# Reading a Mixed Interface: An Aromatic Patch Ringed by Basic Residues

A flat patch of aromatic and aliphatic side chains is an easy place to bury a helix, until the patch is fringed by positive charge and polar loops. A binder must then do two jobs at once: offer greasy side chains of the right size to the middle, and offer acids or hydrogen-bonding groups to the rim. These notes follow one small helical binder as it is edited against such a site on a bacterial YdhG-like domain-containing protein. Every structure and every outcome here is calculated; none has been measured.

Target, YdhG-like domain-containing protein: MTAKPDSTKLTPEAQLRASIDKLDPKHQKLFRSVRAAVRKRFPTANELVYDYGHALVIGYSPEERGIDSILAIRGSAAGVSLYFNAGPKLPDPKRLLRGSGKQTRFIEVESASQLKHPDVEALIAAAIEQARVPLPSAASASKGKGRLIIKSDGAKKPPRRKPSKRRTEIKST

Starting binder, 64 residues: MSEEEERELRNALVHRVVIEALKEKLEKEGKSRREIVEEIKVVMKRLFPDLDEEMLEELIRQVL

Backbone model:
Amino acid sequence: MTAKPDSTKLTPEAQLRASIDKLDPKHQKLFRSVRAAVRKRFPTANELVYDYGHALVIGYSPEERGIDSILAIRGSAAGVSLYFNAGPKLPDPKRLLRGSGKQTRFIEVESASQLKHPDVEALIAAAIEQARVPLPSAASASKGKGRLIIKSDGAKKPPRRKPSKRRTEIKST
Amino acid sequence: MSEEEERELRNALVHRVVIEALKEKLEKEGKSRREIVEEIKVVMKRLFPDLDEEMLEELIRQVL
Repeated sequence: MTAKPDSTKLTPEAQLRASIDKLDPKHQKLFRSVRAAVRKRFPTANELVYDYGHALVIGYSPEERGIDSILAIRGSAAGVSLYFNAGPKLPDPKRLLRGSGKQTRFIEVESASQLKHPDVEALIAAAIEQARVPLPSAASASKGKGRLIIKSDGAKKPPRRKPSKRRTEIKST
Repeated sequence: MSEEEERELRNALVHRVVIEALKEKLEKEGKSRREIVEEIKVVMKRLFPDLDEEMLEELIRQVL
């Protein structure tokens, strides 16, 4: 290994945490829980993070390019949404998908448990099967988990914690 | 643009999500169409440095 990591940068997880902390506080916990559920479903997918100020997107990609992403989480002031590639072609008998664009459909997510509902599971499975570049198999599988990759420089260092006032010790004699 | 690039473009989910979000924000800020396109190009080149110019212009055209 001849390359050294740049030790002056935050870790990818710290950068993502800083990005999530910029979301409306009422959506931060939800975003983290939806991320955890999607990671569990796609353990070999890379997480590609795009922070562009008013919104935060994580694309789930078999490789390191966002163009190959099959699913995305978006966090914004409006809440947390799950976006599906090839959305108009997905079987959606319960009409869960929203969006009027030519290609993009999404679900508004109110809890991570929604990802376990059979109708949502079916949408996710269909999106995986329609993916142009397949996800690596966990059974091929000495690979381990996908990586977290920050695709933007938008996250600044978190502020240092506020200095706490030192407690005044009261001595009794 | 190659047939492979055209298929990639049709499946560029994250790119379209980002462009749509930028368009919505900049329209609410009252930016002109030209200003919106210019800012989208700047942000997209920074976020997706491996995206070639022809594909970026087509993605913008499809969303806007």

## The site and the starting contacts

On the target, Tyr50, Tyr52, Val57, Ile67, Tyr83 and Phe84 supply the greasy surface. Arg65, Arg74, Lys89, Lys102 and Arg132 supply positive charge, and Asn85, Gln103 and Thr104 supply polar groups. The binder has four helices, and its second lies across the middle of the site: Leu13, Val14, Val17 and Val18 meet the aromatics, while Glu24 forms a salt bridge with the target's Arg74. On helix 1, Glu8 pairs with the target's Arg65 and Arg132 but also sits near the like-charged Asp68.

Each variant below is built on the template, the best design so far.

## The Lys102 loop and the central helix

The edit is Q62E, on binder helix 4. The variant is predicted to bind more tightly, and it becomes the template. Gln62 has no steady partner on the target, whereas Glu62 rests against the target's Lys102. Opposite charges probably explain the gain. Elsewhere, binder Arg7 now meets target Arg132, and binder Arg16 meets target Thr104.

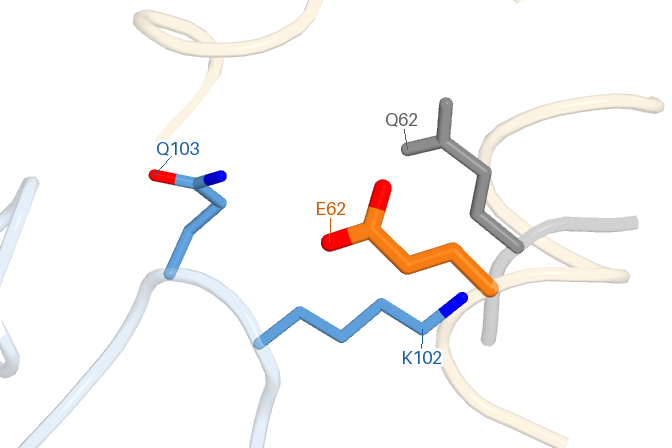
Close-up of Q62E near target residues Lys102 and Gln103, with the old side chain gray, the new one orange and the target blue. Throughout, dashed lines are the polar contacts of just the one model drawn; some don't hold up in repeat predictions, and the text doesn't count them.

Next comes V14L + V43H + E58Y, spanning helices 2, 3 and 4. It comes out behind in the prediction, so the template stays. In the template, Val14 packs against the target's Tyr50 and Gly66, while Val43 and Glu58 touch nothing steadily. The variant's modelled complex is too uncertain to read new contacts from, so the contacts don't show which edit is at fault.

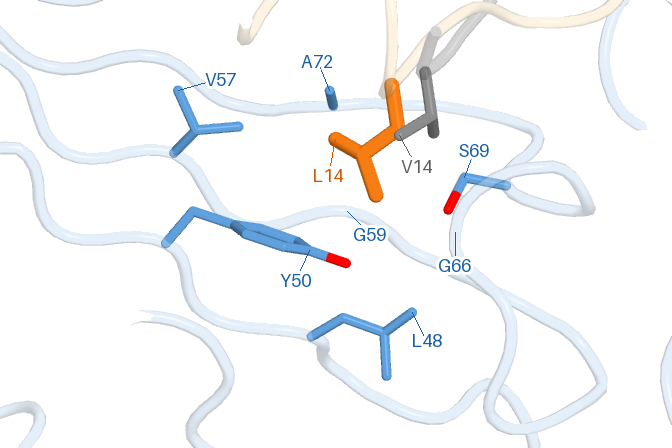
Close-up of V14L with target residues including Tyr50, Val57, Gly66 and Ala72.

The variant A12Y + L13F + H15L enlarges one helix 2 side chain, swaps another for an aromatic and makes a third greasy. It is predicted to be very harmful, and the template is kept. Binder Ala12 sits on the target's Ile67, Leu13 reaches Leu71, Tyr83, Phe84 and Asn85 among others, and His15 covers Gly66 and Ile67. No dependable arrangement emerges after the change. Bulk is a plausible culprit, since tyrosine is far larger than alanine, but the three edits can't be separated.

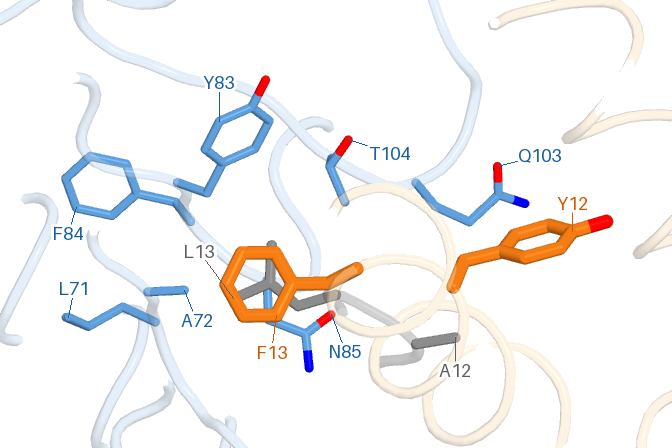
Close-up of L13F and A12Y with target residues including Leu71, Tyr83, Phe84 and Asn85.

Now N11Q + V17D + L22E, which places two acids on helix 2. This variant is far inferior by the score and is not carried forward. Binder Asn11 hydrogen-bonds to target Asn85, Val17 packs on Val57, Arg74 and Tyr83, and Leu22 packs on His54. The model offers no reliable replacement for these contacts. A likely reason is that V17D puts a charge where a greasy side chain met Val57 and Tyr83, though the other edits may contribute.

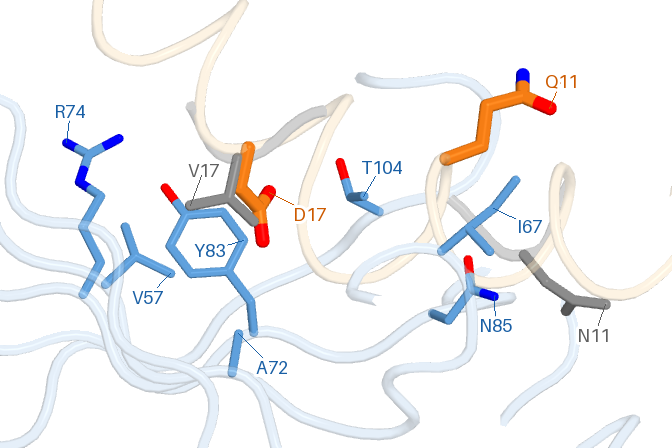
Close-up of V17D and N11Q, laid onto the earlier design's pose, with target residues including Val57, Arg74, Tyr83 and Asn85.

R7V + H15Y + F48L touches helix 1, helix 2 and a loop. It is predicted to bind more weakly, leaving the template unchanged. In the template, binder Arg7 lies against target Arg132, His15 against Gly66 and Ile67, and Phe48 against Tyr50. The new complex can't be placed with confidence. F48L does give up an aromatic ring beside a tyrosine, which may cost something, but nothing isolates it.

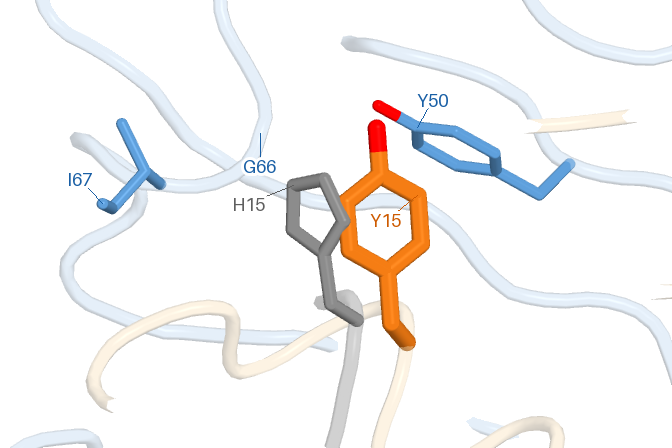
Close-up of H15Y with target residues Tyr50, Gly66 and Ile67.

## Helix 1 and the turn into helix 2

E8Q + H15Q puts a neutral amide at both positions. The variant comes out ahead in the prediction and becomes the template. Binder Gln8 keeps the contact with target Ile67, and the Gln15 side chain hydrogen-bonds to the backbone of Gly66. Nearby, binder Arg7 leaves Arg132 and forms a salt bridge with Asp68, which Asn11 also hydrogen-bonds. Removing an acid from the neighborhood of Asp68 may ease repulsion there. The gain comes despite the loss of Ala12's contact with Ile67 and of a backbone hydrogen bond from Ala21 to His54, and it belongs to the pair of edits.

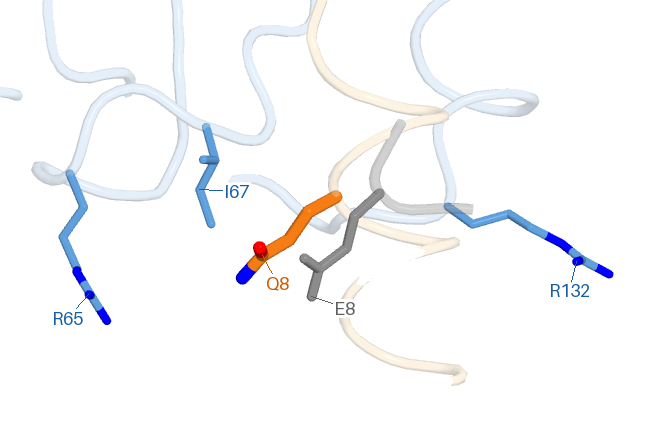
Close-up of E8Q with target residues Arg65, Ile67 and Arg132.

With L13Q + R16Y, a greasy side chain becomes polar and a charged one becomes aromatic. The variant is predicted to bind much more weakly; the template holds. Binder Leu13 touches a broad set of target residues, from Ser69 and Leu71 to Tyr83 and Phe84, and Arg16 packs on Gln103 and Thr104. Neither replacement can be placed reliably. A polar amide is a poor match for the greasy part of that surface, which may be part of the reason.

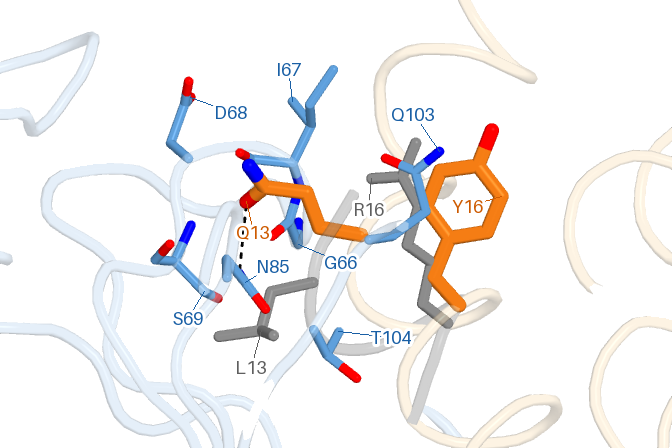
Close-up of L13Q and R16Y with target residues including Ile67, Ser69, Asn85, Gln103 and Thr104.

N11H + E20Q + E24R follows, and it is predicted to be harmful. The previous template remains. Binder His11 keeps a link to Asp68, now between backbones, and adds contact with Arg132. Gln20 retains the hydrogen bond to Thr104 that Glu20 made. Arg24, however, has no steady partner where Glu24 had a salt bridge with target Arg74; like charges there are a likely cost. Arg7 also loses its salt bridge with Asp68, while binder Glu4 gains one with Arg132.

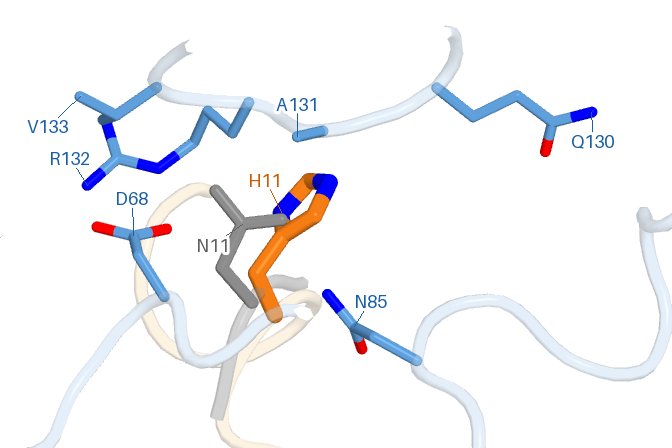
Close-up of N11H with target residues including Asp68, Asn85 and Arg132.

L13A + V14L + V43H shrinks one side chain, extends its neighbor and brings a histidine to helix 3. This variant is far superior by the score and becomes the template. The binder shifts on the target. Ala13 now meets Asn85, Gln103 and Thr104; Leu14 reaches Tyr50, Gly59, Gly66 and Ser69; and His43 packs on and hydrogen-bonds to Tyr52. Arg16 gains a hydrogen bond to Gln103, though Arg7 and Asn11 both lose their links to Asp68. V14L + V43H appeared earlier with E58Y, on an older template, and fell behind. That makes L13A a natural suspect for the gain, but not a proven one.

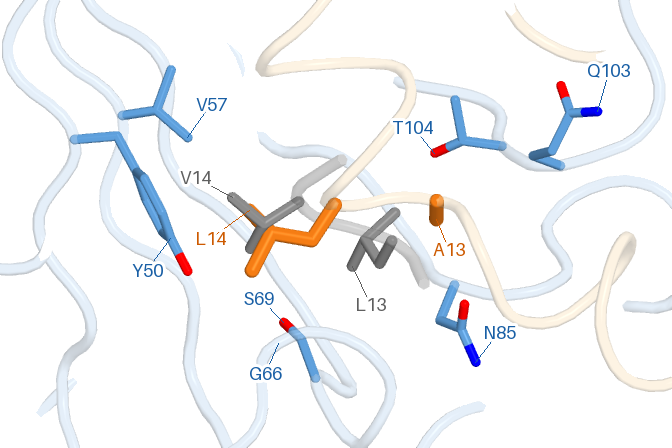
Close-up of L13A and V14L with target residues including Tyr50, Gly66, Asn85, Gln103 and Thr104.

## The Tyr83 face and the polar loops

V17A stands alone here, trimming a helix 2 side chain. It is predicted to be harmless: the score is about level, and the template is retained. Binder Ala17 still packs on target Val57 and Tyr83 but gives up Arg74. The pose shifts as well. Ala12 gains a backbone hydrogen bond to Asn85, while Ala13 drops Gln103 and Thr104 and picks up Tyr83. These gains and losses may roughly cancel.

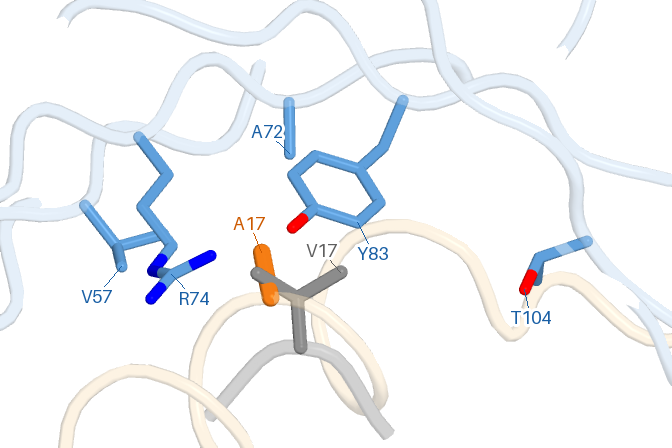
Close-up of V17A with target residues including Val57, Arg74 and Tyr83.

In L9G + A13E + L47F, the edits fall on helices 1, 2 and 3. The result is inferior by the score, and the template stands. Binder Gly9 loses a marginal contact with Lys102 and Gln103. Glu13 packs on Phe84 and Thr104, and its side chain hydrogen-bonds to the backbone of Arg105. Phe47 stays on Lys151 and Ser152 but leaves Tyr50. Glu62 also loses its salt bridge with Lys102, a plausible part of the cost.

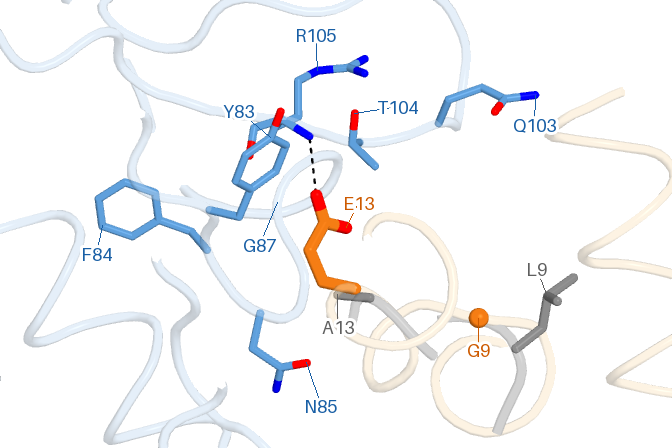
Close-up of A13E and L9G with target residues including Phe84, Gln103, Thr104 and Arg105.

L9R + R10K + A13L restores leucine at position 13 and changes two residues of helix 1. The variant is predicted to be very harmful, so it is set aside. Leu13 actually gathers more target neighbors, among them Leu71, Tyr83 and Phe84. Yet the pose moves: Lys10 loses the backbone link to Ala86 that Arg10 had, and Arg16 lets go of Gln103. A larger side chain at 13 may push the helix out of place; more contact at one residue does not guarantee a better prediction overall.

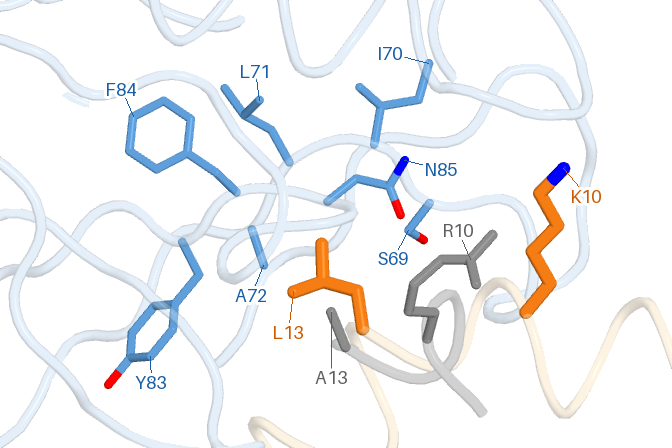
Close-up of A13L and R10K with target residues including Ser69, Leu71, Tyr83, Phe84 and Asn85.

L9I + R10L + E20R is the next variant, and it falls far behind in the prediction. The template is untouched. Binder Arg10 has a backbone-to-backbone hydrogen bond with target Ala86 and lies along Lys89, while Glu20 comes only marginally near Arg74 and Tyr83. No convincing complex is found for the variant. E20R sets a positive charge near Arg74, and repulsion is a reasonable guess, though only for part of the effect.

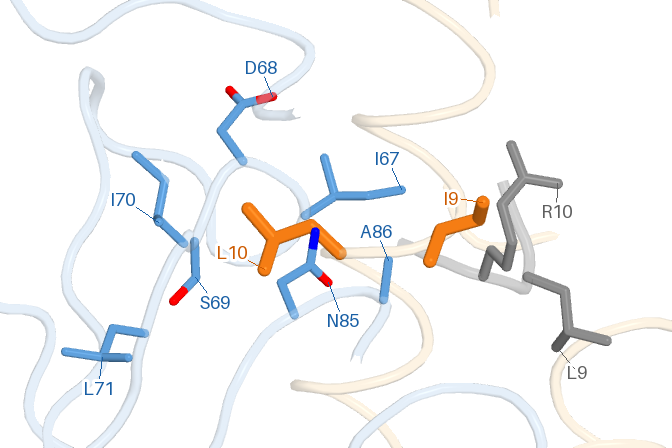
Close-up of R10L and L9I, laid onto the earlier design's pose, with target residues including Ile67, Asp68, Asn85 and Ala86.

A21G + E24D makes two small cuts on helix 2. Small as they look, the variant is predicted to bind far more weakly, and it is dropped. Binder Ala21 packs on target Tyr52, and Glu24 holds the salt bridge with Arg74. The complex no longer settles into a trustworthy arrangement. Aspartate is shorter than glutamate, so it may fail to reach Arg74; glycine also tends to loosen a helix.

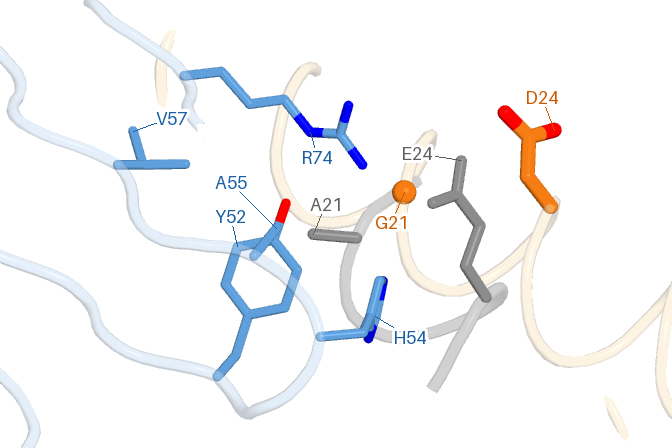
Close-up of A21G and E24D with target residues including Tyr52, Val57 and Arg74.

N11G + A13R comes next. By the score it is far inferior, and the template carries on. Binder Asn11 hydrogen-bonds to Asn85, but Gly11, with no side chain to offer, only grazes Gly66 and Ile67. The Arg13 side chain hydrogen-bonds to the backbone of Asn85 and packs on Pro88, while the contacts of Ala13 with Gln103 and Thr104 disappear. Arg10 and Arg16 lose their partners Lys89 and Gln103 too. The size of arginine may be what disturbs this region.

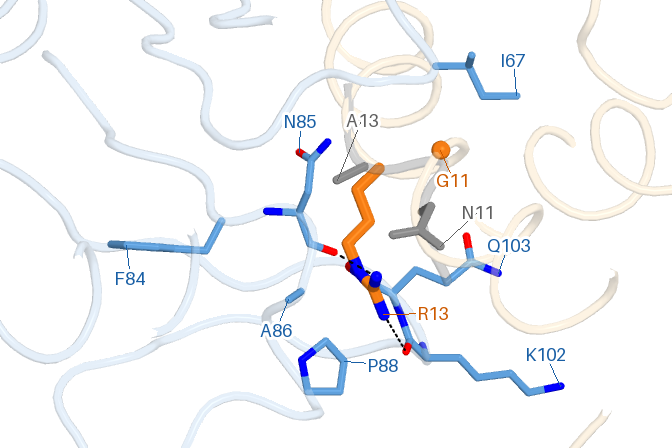
Close-up of A13R and N11G with target residues including Asn85, Pro88, Lys102 and Gln103.

## The Tyr52 and His54 edge

K28M swaps a charged side chain for a greasy one near the end of helix 2. The prediction barely moves, and the template is kept. Binder Met28 packs on target His54 more firmly than Lys28 does, and Ala21 gains a backbone hydrogen bond to the same residue. Against that, Glu62 loses its contacts with Lys102, including a salt bridge. The two effects may offset each other.

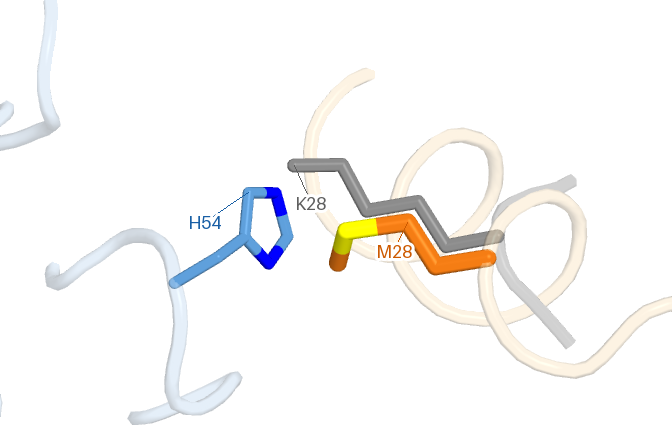
Close-up of K28M with target residue His54.

H43E is a single edit on helix 3. It is predicted to bind more weakly, and His43 stays in the template. The histidine packs on and hydrogen-bonds to the target's Tyr52; Glu43 makes only slight contact with Ser152 and Pro159. Losing an aromatic partner for a tyrosine is a likely reason. Glu62 also comes away from Lys102.

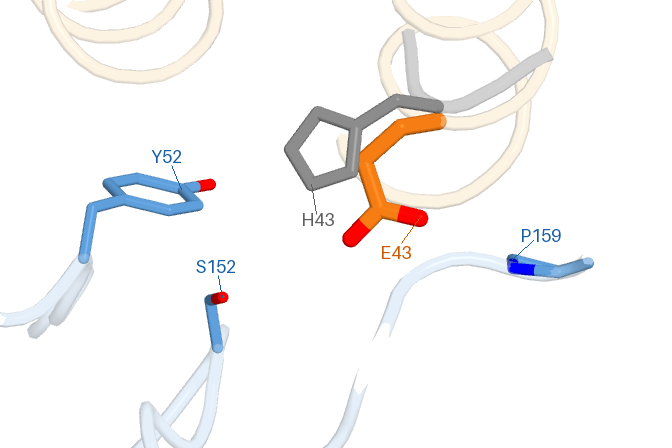
Close-up of H43E with target residues Tyr52, Ser152 and Pro159.

## The Arg74 side and helix 4

V17A + E54K + E58Y brings back the alanine at 17 alongside two helix 4 edits. The variant is superior by the score and becomes the template. Ala17 again keeps Val57 and Tyr83. Lys54 touches nothing on the target, and Tyr58 trades a salt bridge with Lys102 for a glancing contact. Binder Leu9 and Arg10 now pack on Gln103, and Ala12 makes a backbone hydrogen bond to Asn85. Since V17A alone was neutral, the gain seems to need the helix 4 edits, but the contacts don't say which.

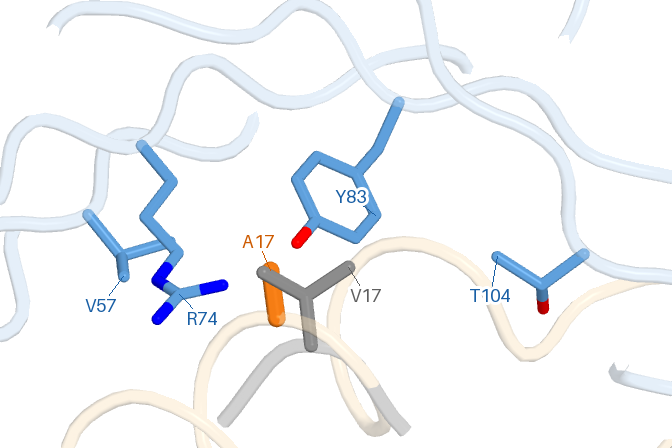
Close-up of V17A with target residues Val57, Arg74, Tyr83 and Thr104.

E20Q, alone on helix 2, removes one negative charge. It comes out behind in the prediction, and Glu20 is retained. Glu20 forms a salt bridge with target Arg74 and also packs on and hydrogen-bonds to Tyr83. Gln20 keeps only packing on Arg74. A neutral amide can't form that salt bridge, which probably accounts for much of the loss.

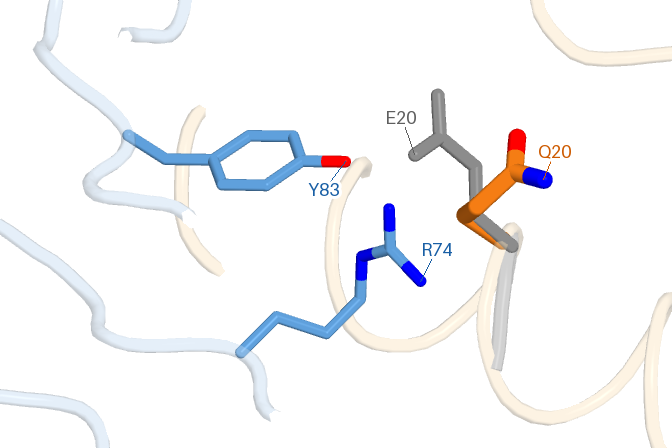
Close-up of E20Q with target residues Arg74 and Tyr83.

## The complete interface

The best design overall is the variant with V17A + E54K + E58Y, built on the earlier gains. It is predicted to bind far more tightly than the starting binder, with a confident modelled interface.

Final binder: MSEEEERQLRNAALQRAVIEALKEKLEKEGKSRREIVEEIKVHMKRLFPDLDEKMLEYLIREVL

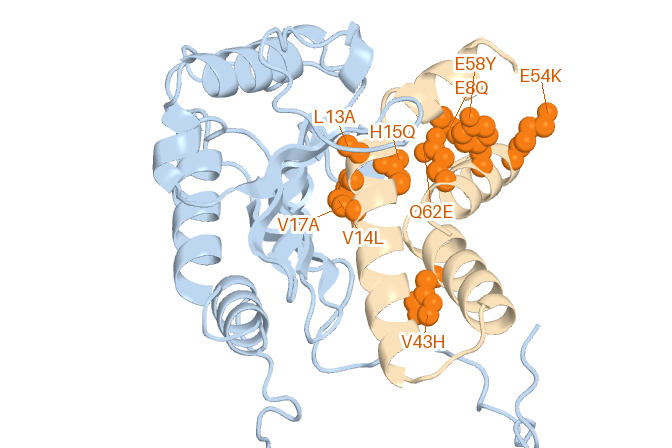
The whole final complex, with the target pale blue, the binder pale orange and the side chains that differ from the start shown as orange spheres.

## What this target wants from a binder

The predictions favor a helix 2 with modest, greasy side chains facing the aromatics. Position 13 appears to want something small: alanine sits in the best designs, while variants with phenylalanine, glutamine, glutamate, arginine or a restored leucine all fall behind, though always with other edits. Leucine at 14 suits the ground between Tyr50 and Gly66 in the final model, but its own effect is never isolated. Position 17 tolerates valine or alanine; the one variant with aspartate there does badly.

Acids belong beside Arg74. Glu20 has the clearest support, because the single change to glutamine is predicted to hurt. Glu24 makes the same kind of salt bridge, and both variants that alter it lose, again in company. Glu62 near Lys102 is favored by a single edit, and His43 against Tyr52 is favored over glutamate by another.

On helix 1 and its turn, the predictions favor keeping Leu9, Arg10 and Asn11, since every variant that changes them loses, but no edit there was tried alone. Glutamine at 8 and 15 helps as a pair.

What to avoid, on this evidence, is bulk or charge at position 13, positive charge facing Arg74, and trust in contact gains at one residue when the rest of the pose moves.